# Side-chain swaps in a minibinder against a flavodoxin-like protein

The target is a bacterial flavodoxin-like domain-containing protein.

Target sequence: MSNQSIKIIYASTSGNVEVVCDTVAEFLKEKGIESELFRSEQTSIDLIRENSLFLFATSTWENGTLNPFYMKLYKEMNELDLTGKRAGFIGLGDIRYEPVLFCAGLDVLKKRFTEKGGEEIHVNLKLNGDPYEFLDTVVKIWVDNFIKVLNKENDSKK

Starting minibinder: MTKEEKELAKKVIEKTRKELAKKGLEINYAYVRTVKDGDEKVKAVKFIIRRADAPDRSPHTNVLLITFRLNGKEIDRRPLR

Computed backbone of the complex, before any changes:
């Protein structure tokens, strides 16, 4: 793995996205992969401009919209060329409230990232409801597979 | 985690549960993670806290996130929502 750490940028209004992201960071650390967590509403666009490997995480807001905590970065990304940047995507939603638009707020963010040239490098992690019982199962497996994808891509650059 | 770290975390959780009950609050979720305290990385217990009288368990009932080092020192507190 290169010396570059993964920048985990998240929007969490209820704390649940933060729980998931803390857990992801811990699993990455267990595999020797450095990461750093950033709240989206406190993050300068320079973090995105100056780095190349990300995890973007958010809950879905009213009517399938982007979490307002991500709105500043979302707008600023429109002014960037994200070619060469790679990201995984993590979404929390609740199918009881948004059955048609489950995790659509994540999809809004992902669409902007890829339209500006960024690469989606792994299947999205989408969790329904409270994440707590899925942390050591679904989330752990997702992280293990994400690492495999990273290792394959890093090897192809040699 | 070591056995010692697990026992310290249990003490923090139990003390916190008792203190929250006095304030009409309860633990929704508690977990141990490595966090920053200044420039130091330490193991800490993080708490997602909600009102004890909440009508349901929906995420909007979460009101507070508190972080304690394993020795019981509070190092962060943040309102939710």
């Amino acid at each position: 793995m290169s010396n570059q750490s993964i920048k985990i940028i998240y929007a969490s209004t209820s704390g649940n996205v933060e729980v998931v992201c803390d857990t992801v960071a811990e699993f990455l650390k267990e595999k020797g992969i450095e990461s750093e967590l950033f709240r989206s509403e406190q993050t300068s666009i320079d973090l995105i401009r100056e780095n190349s490997l990300f995890l973007f995480a958010t809950s879905t807001w009213e009517n399938g919209t982007l979490n307002p905590f991500y709105m500043k970065l979302y707008k600023e990304m429109n002014e960037l060329d994200l070619t060469g940047k790679r990201a995984g995507f993590i979404g929390l939603g609740d199918i009881r409230y948004e059955p048609v638009l489950f995790c659509a707020g994540l999809d809004v963010l992902k669409k902007r990232f890829t339209e500006k040239g960024g690469e989606e490098i792994h299947v999205n992690l989408k969790l329904n409801g409270d994440p707590y019982e899925f942390l050591d199962t679904v989330v752990k497996i997702w992280v293990d597979n994400f690492i495999k994808v990273l290792n394959k891509e890093n090897d192809s650059k040699k | 985690m070591t056995k010692e770290e697990k026992e310290l975390a249990k003490k923090v959780i139990e003390k916190t549960r008792k203190e929250l009950a006095k304030k009409g609050l309860e633990i929704n979720y508690a977990y141990v993670r490595t966090v920053k305290d200044g420039d130091e990385k330490v193991k800490a217990v993080k708490f997602i806290i909600r009102r004890a009288d909440a009508p349901d368990r929906s995420p909007h009932t979460n009101v507070l996130l508190i972080t304690f080092r394993l020795n019981g020192k509070e190092i962060d507190r943040r309102p939710l929502r």

None of these binders has been made or tested, so every structure and every effect on binding is a prediction.

## Mutant 1: I48Q

I48, on the binder's second strand, rests against target G15 and V19. Swapping it for glutamine is predicted to weaken binding greatly, and no reliable binding arrangement emerges. This nonpolar patch probably offers an amide little in return for the water it must shed.

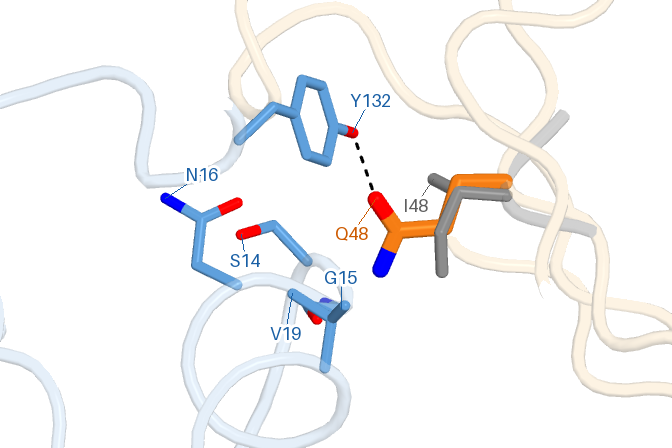
I48Q near target G15 and V19, with the old side chain gray, the new one orange and target residues blue. Only one of the repeated predictions is pictured each time, with dashes for its possible hydrogen bonds; the text goes by what most predictions agree on, which may be fewer bonds.

## Mutant 2: N28K

On the binder's first strand, N28 hydrogen-bonds to target Y132. With lysine here, the modelled interaction gets stronger. K28 lies against Y132 and forms a salt bridge with target D130, so it likely profits from both its long carbon chain and its charged tip. This becomes the best design so far, and N28K is carried forward.

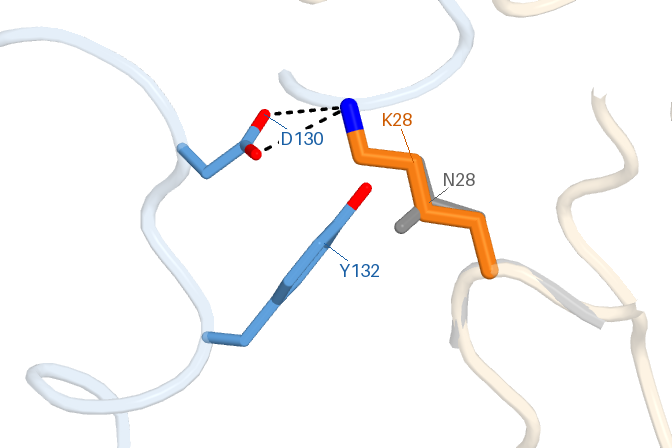
N28K with target D130 and Y132.

## Mutant 3: R33D, R57Q and L80M

Binder R33, on the first strand, lies along target helix residues D22, T23 and E26 and hydrogen-bonds to T23. In the binder's loops, R57 grazes target D130 and L80 covers target S14 and G15. Together the swaps are predicted to weaken binding sharply. The binder's placement becomes uncertain. Repulsion between the new aspartate and the acidic helix is plausible, though the effects cannot be separated.

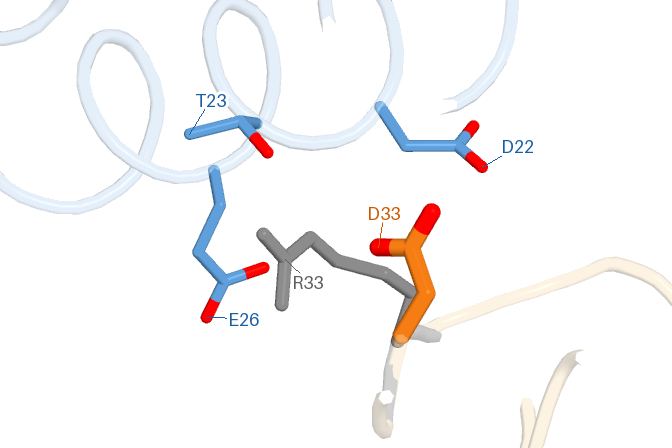
R33D laid onto the earlier pose, beside target D22, T23 and E26.

## Mutant 4: R33L, N62S and R78Y

Besides R33 at the target helix, this mutant replaces binder loop residue N62, which hydrogen-bonds to the backbone of target S14, and fourth-strand R78, which pairs with target E18 and leans on target R39. The modelled interaction gets weaker. The binder sits differently, with L33 against target R39 and F69, Y78 against target M71 and K72, and S62 without a steady partner. Losing the polar anchors may let it drift.

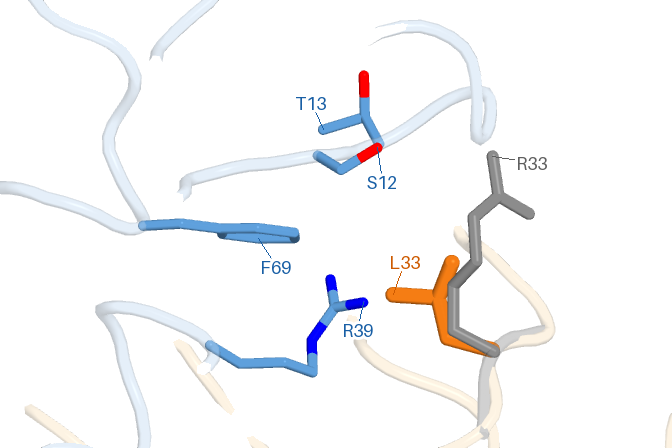
R33L near target R39 and F69, with the old binder laid onto the new pose.

## Mutant 5: K10D

K10, in the binder's first helix, has no lasting contact with the target. Reversing its charge leaves predicted binding about the same. D10 finds no partner either, which probably explains the indifference, and the swap is not kept.

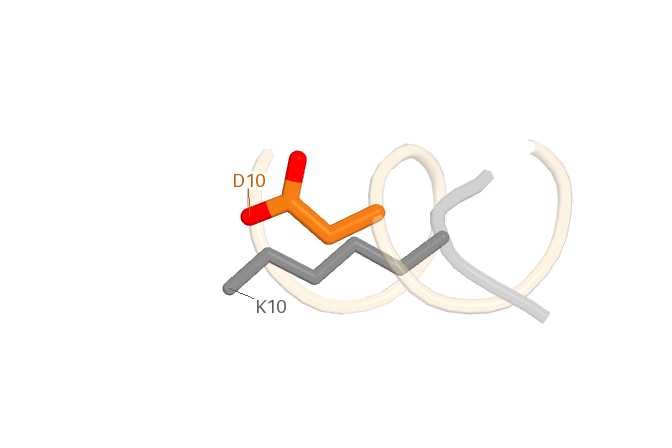
K10D, with no target residue close enough to draw.

## Mutant 6: L80K

Binder L80 sits against the target loop at S14 and G15. With lysine in its place, the modelled interaction is essentially unchanged. K80 makes no steady contact, but binder L65 now meets S14 and G15, and binder I48 reaches target Y132. These gains may offset the loss. The best design so far keeps L80.

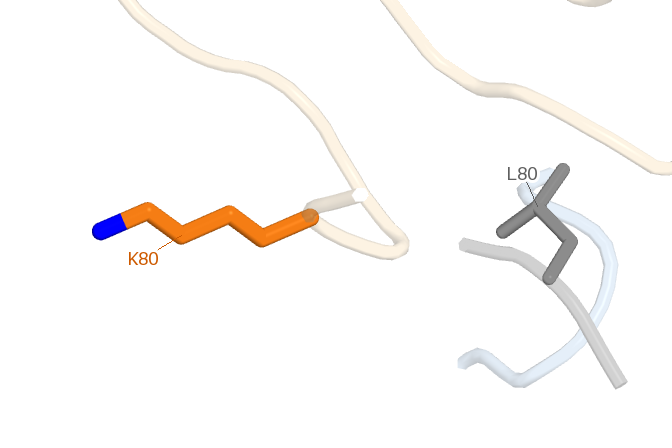
L80K, with the old binder laid onto the new pose and no target residue near enough to draw.

## Mutant 7: K46A, I48E and P59E

On the binder's second strand, K46 forms salt bridges with target E18 and D22, while I48 covers target G15 and V19. Binder loop residue P59 brushes target S14, N16 and D130. The combination is predicted to weaken binding severely, leaving no trustworthy complex. Each swap makes the binder more negative near acidic target residues, and one puts a charge on the nonpolar patch, so any of them could contribute.

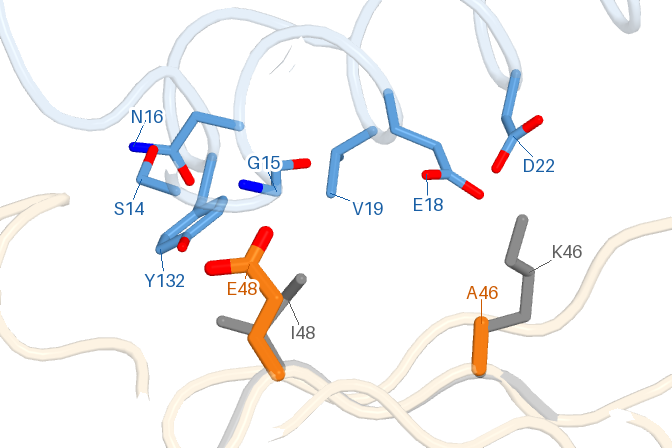
I48E and K46A laid onto the earlier pose, near target G15, E18, V19 and D22.

## Mutant 8: I48Y

Tyrosine replaces the binder isoleucine that touches target G15 and V19. The modelled interaction gets far weaker, with no dependable placement. Taken with I48Q, this suggests that the space suits a compact, nonpolar side chain and accepts neither an amide nor a large ring bearing a hydroxyl.

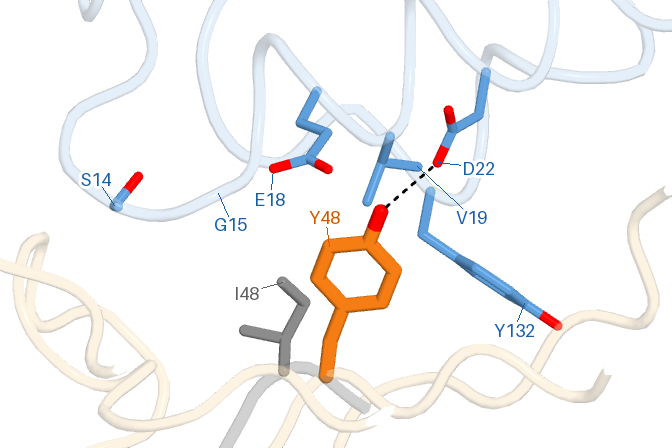
I48Y among target G15, E18, V19 and Y132.

## Mutant 9: L80Q

Binder L80, against target S14 and G15, now becomes glutamine. This swap is predicted to weaken binding. Q80 touches target T13 and S14, binder L65 picks up G15, and binder R33 loses its packing against target T23. Since lysine is tolerated here, the cost may come from these shifts more than from polarity itself.

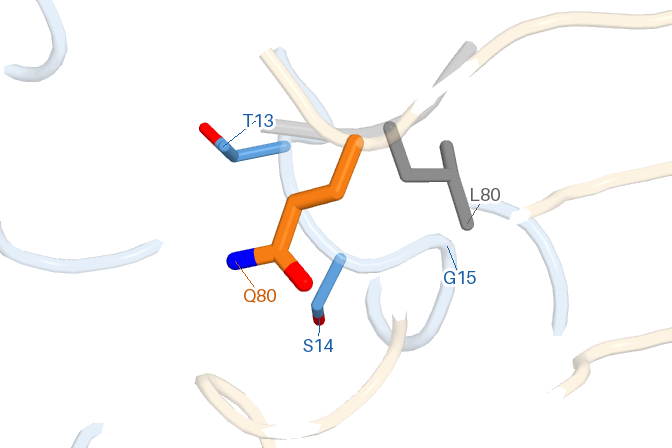
L80Q with target T13, S14 and G15.

## Mutant 10: Y29F, H60N and D76E

Y29, on the binder's first strand, nestles against target V19, Y132 and L135. Binder loop residue H60 skims target Y97, and fourth-strand D76 has no steady partner. These swaps are predicted to strengthen binding, and all three join N28K in the best design so far.

F29 keeps the same neighbours without a hydroxyl, and N60 still only skims Y97. The longer E76 reaches a salt bridge with target R39, although it also nears the like charge of target E18. Elsewhere, binder T34 gains hydrogen bonds to target E26 and K29. A more hydrophobic ring and the new ion pair could both help, but no single swap can be credited.

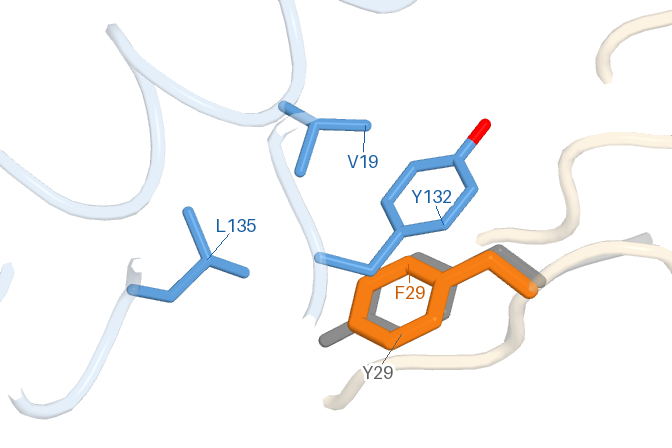
Y29F against target V19, Y132 and L135.

## Mutant 11: R33E

Binder R33, which lies across target D22, T23 and E26, is swapped alone for glutamate. The modelled interaction gets much weaker, and the binder has no convincing position. An acid probably repels the same carboxylates that arginine complements.

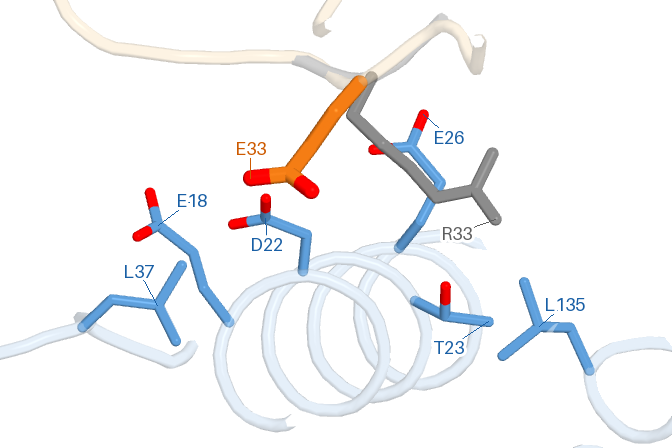
R33E laid onto the earlier pose, near target D22, T23 and E26.

## Mutant 12: L80N

Asparagine replaces binder L80 over target S14 and G15. The swap is predicted to weaken binding greatly. N80 touches only S14, and binder T34 loses its side-chain hydrogen bonds to target E26 and K29. Both amides tried here disturb contacts elsewhere, perhaps by altering how the binder sits, but the contacts do not fully explain why asparagine costs so much.

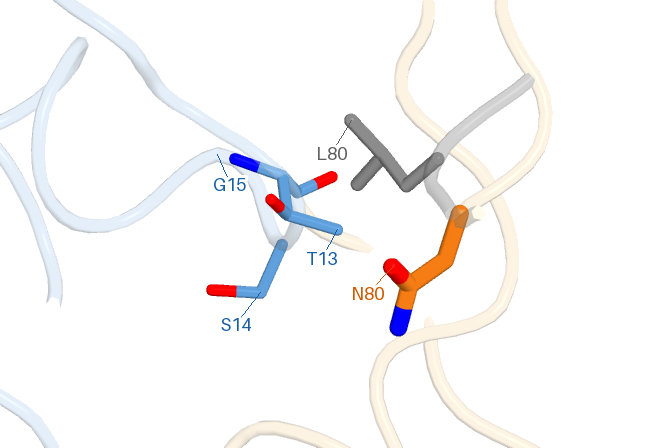
L80N with target T13, S14 and G15.

## Mutant 13: R33H, R78Q and L80F

Binder R33 meets the target's acidic helix, R78 pairs with target E18, and L80 covers target S14 and G15. With all three replaced, the modelled interaction gets far weaker. No reliable complex remains to inspect. Removing the arginines likely erodes charge complementarity, while the part played by the larger phenylalanine is unknown.

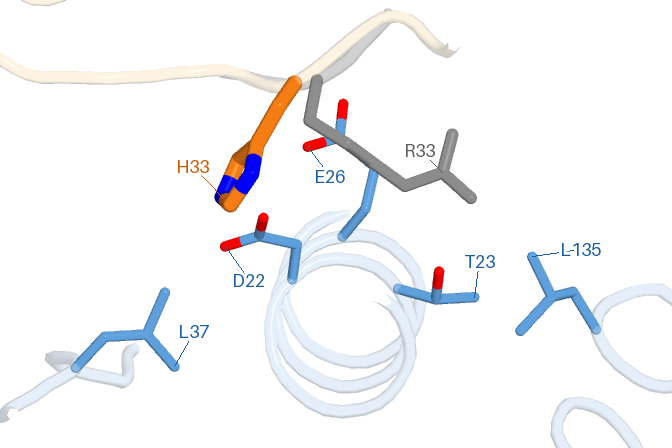
R33H laid onto the earlier pose, beside target D22, T23 and E26.

## Mutant 14: K28A, K46I and P59R

Binder K28 engages target D130 and Y132, K46 bridges target E18 and D22, and P59 now rests on target G129. This set is predicted to weaken binding sharply, and the binder's location is unresolved. The lost lysine salt bridges are a likely cause, though replacing proline could also reshape its loop.

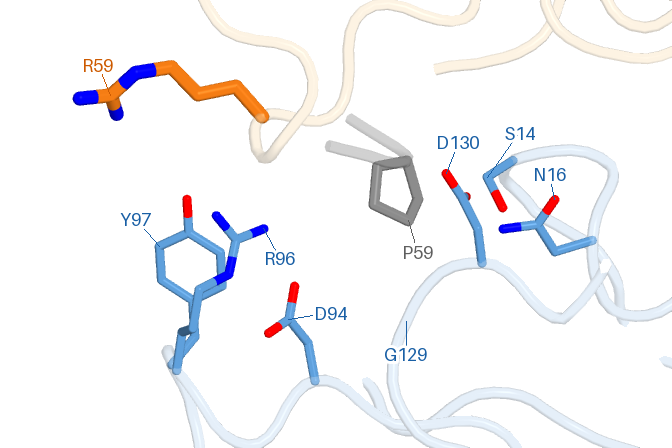
P59R laid onto the earlier pose, near target R96, Y97, G129 and D130.

## Mutant 15: N62S

Binder N62 lies against target S14 and hydrogen-bonds to its backbone. When serine is introduced on its own, the modelled interaction gets weaker. S62 makes only glancing contact with target S14 and Y132, and is probably too short to keep the bond.

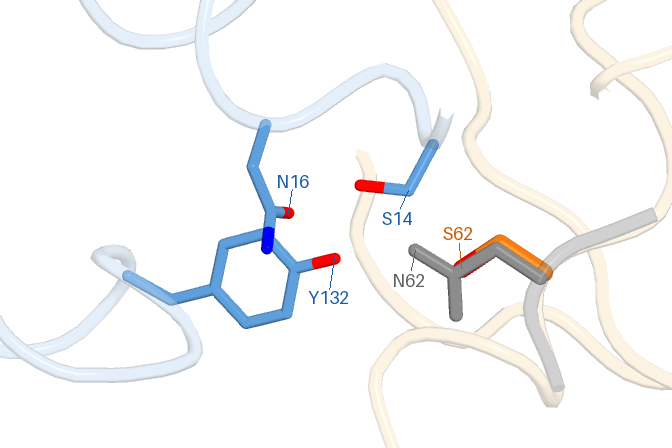
N62S near target S14, N16 and Y132.

## Mutant 16: R78E

Binder R78 forms a salt bridge with target E18 and lies against target R39 despite their like charges. Glutamate here is predicted to weaken binding severely. The binder adopts another position, in which E78 has no steady partner. Repulsion from E18, with binder E76 already nearby, may outweigh any attraction to R39.

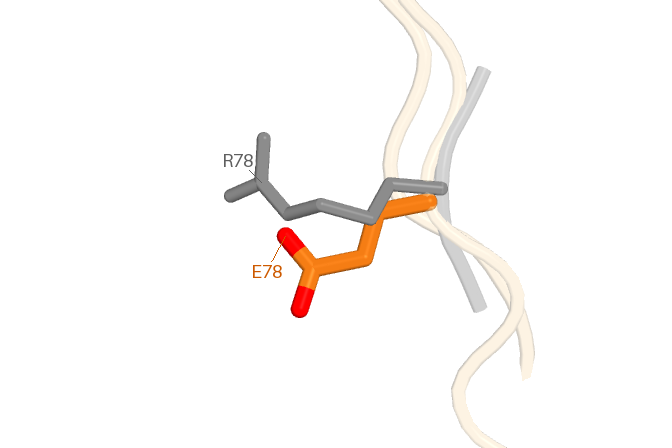
R78E, with the old binder laid onto the new pose and no target residue close enough to draw.

## Mutant 17: F29E

The ring of binder F29 contacts target V19, Y132 and L135. Swapping it for glutamate makes the modelled interaction much weaker, with no credible docking arrangement. Burying a carboxylate among these hydrophobic side chains is likely costly.

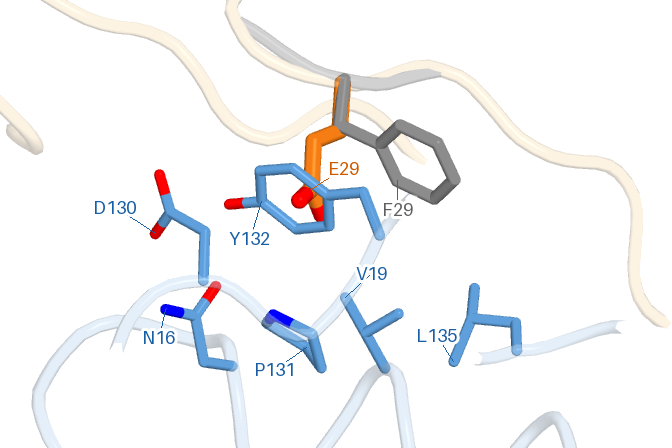
F29E laid onto the earlier pose, near target V19, Y132 and L135.

## Mutant 18: F29N

The same binder ring, against target V19, Y132 and L135, gives way to neutral asparagine. This is predicted to weaken binding greatly. N29 retains only Y132, and binder T34 loses its hydrogen bonds to target E26 and K29. Avoiding a charge thus seems insufficient, and the site probably needs a broad nonpolar surface.

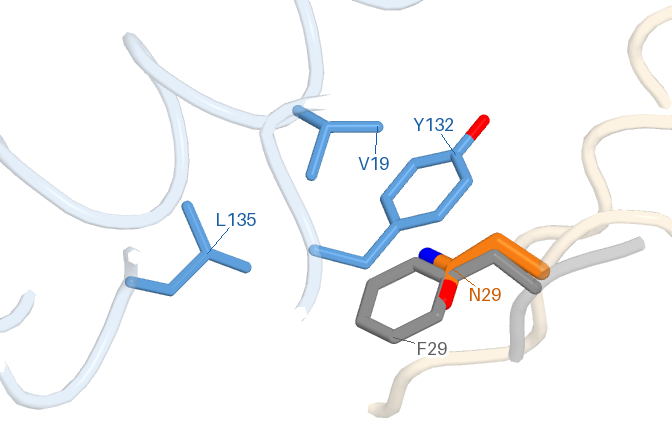
F29N with target V19, Y132 and L135.

## The final design: N28K, Y29F, H60N and D76E

Mutant 10 is the best overall. It is predicted to bind far more strongly than the starting design, and its interface is modelled with confidence.

Final sequence: MTKEEKELAKKVIEKTRKELAKKGLEIKFAYVRTVKDGDEKVKAVKFIIRRADAPDRSPNTNVLLITFRLNGKEIERRPLR

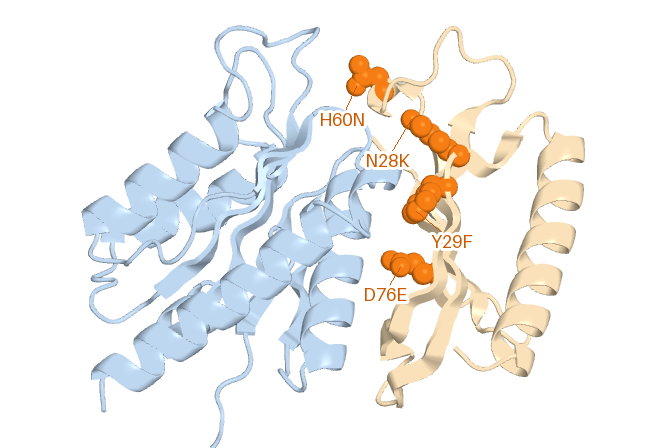
The final complex, with the target pale blue, the binder pale orange and side chains that differ from the start as orange spheres.

## What this target wants from a binder

The predictions favor a hydrophobic centre around target V19. Binder position 29 suits an aromatic ring that also reaches target Y132 and L135, and position 48 suits a compact isoleucine beside target G15.

Around that centre, they favor positive binder side chains facing the target's acids: K28 at D130, R33 at D22 and E26, K46 at E18 and D22, and R78 at E18. Single swaps support positions 28, 33 and 78. The evidence for K46, and for binder E76 opposite target R39, comes only from combined swaps and their contacts.

At the target loop from T13 to G15, the models prefer binder N62 for its hydrogen bond to the backbone, and leucine at binder position 80, where lysine is also tolerated. Binder Y31, T34, K36 and R81 make further contacts, but they are never varied, so their preferences are unknown.

The predictions argue against acids at binder positions 29, 33 and 78, amides at 29, 48 and 80, a bulky tyrosine at 48, and shortening position 62 to serine.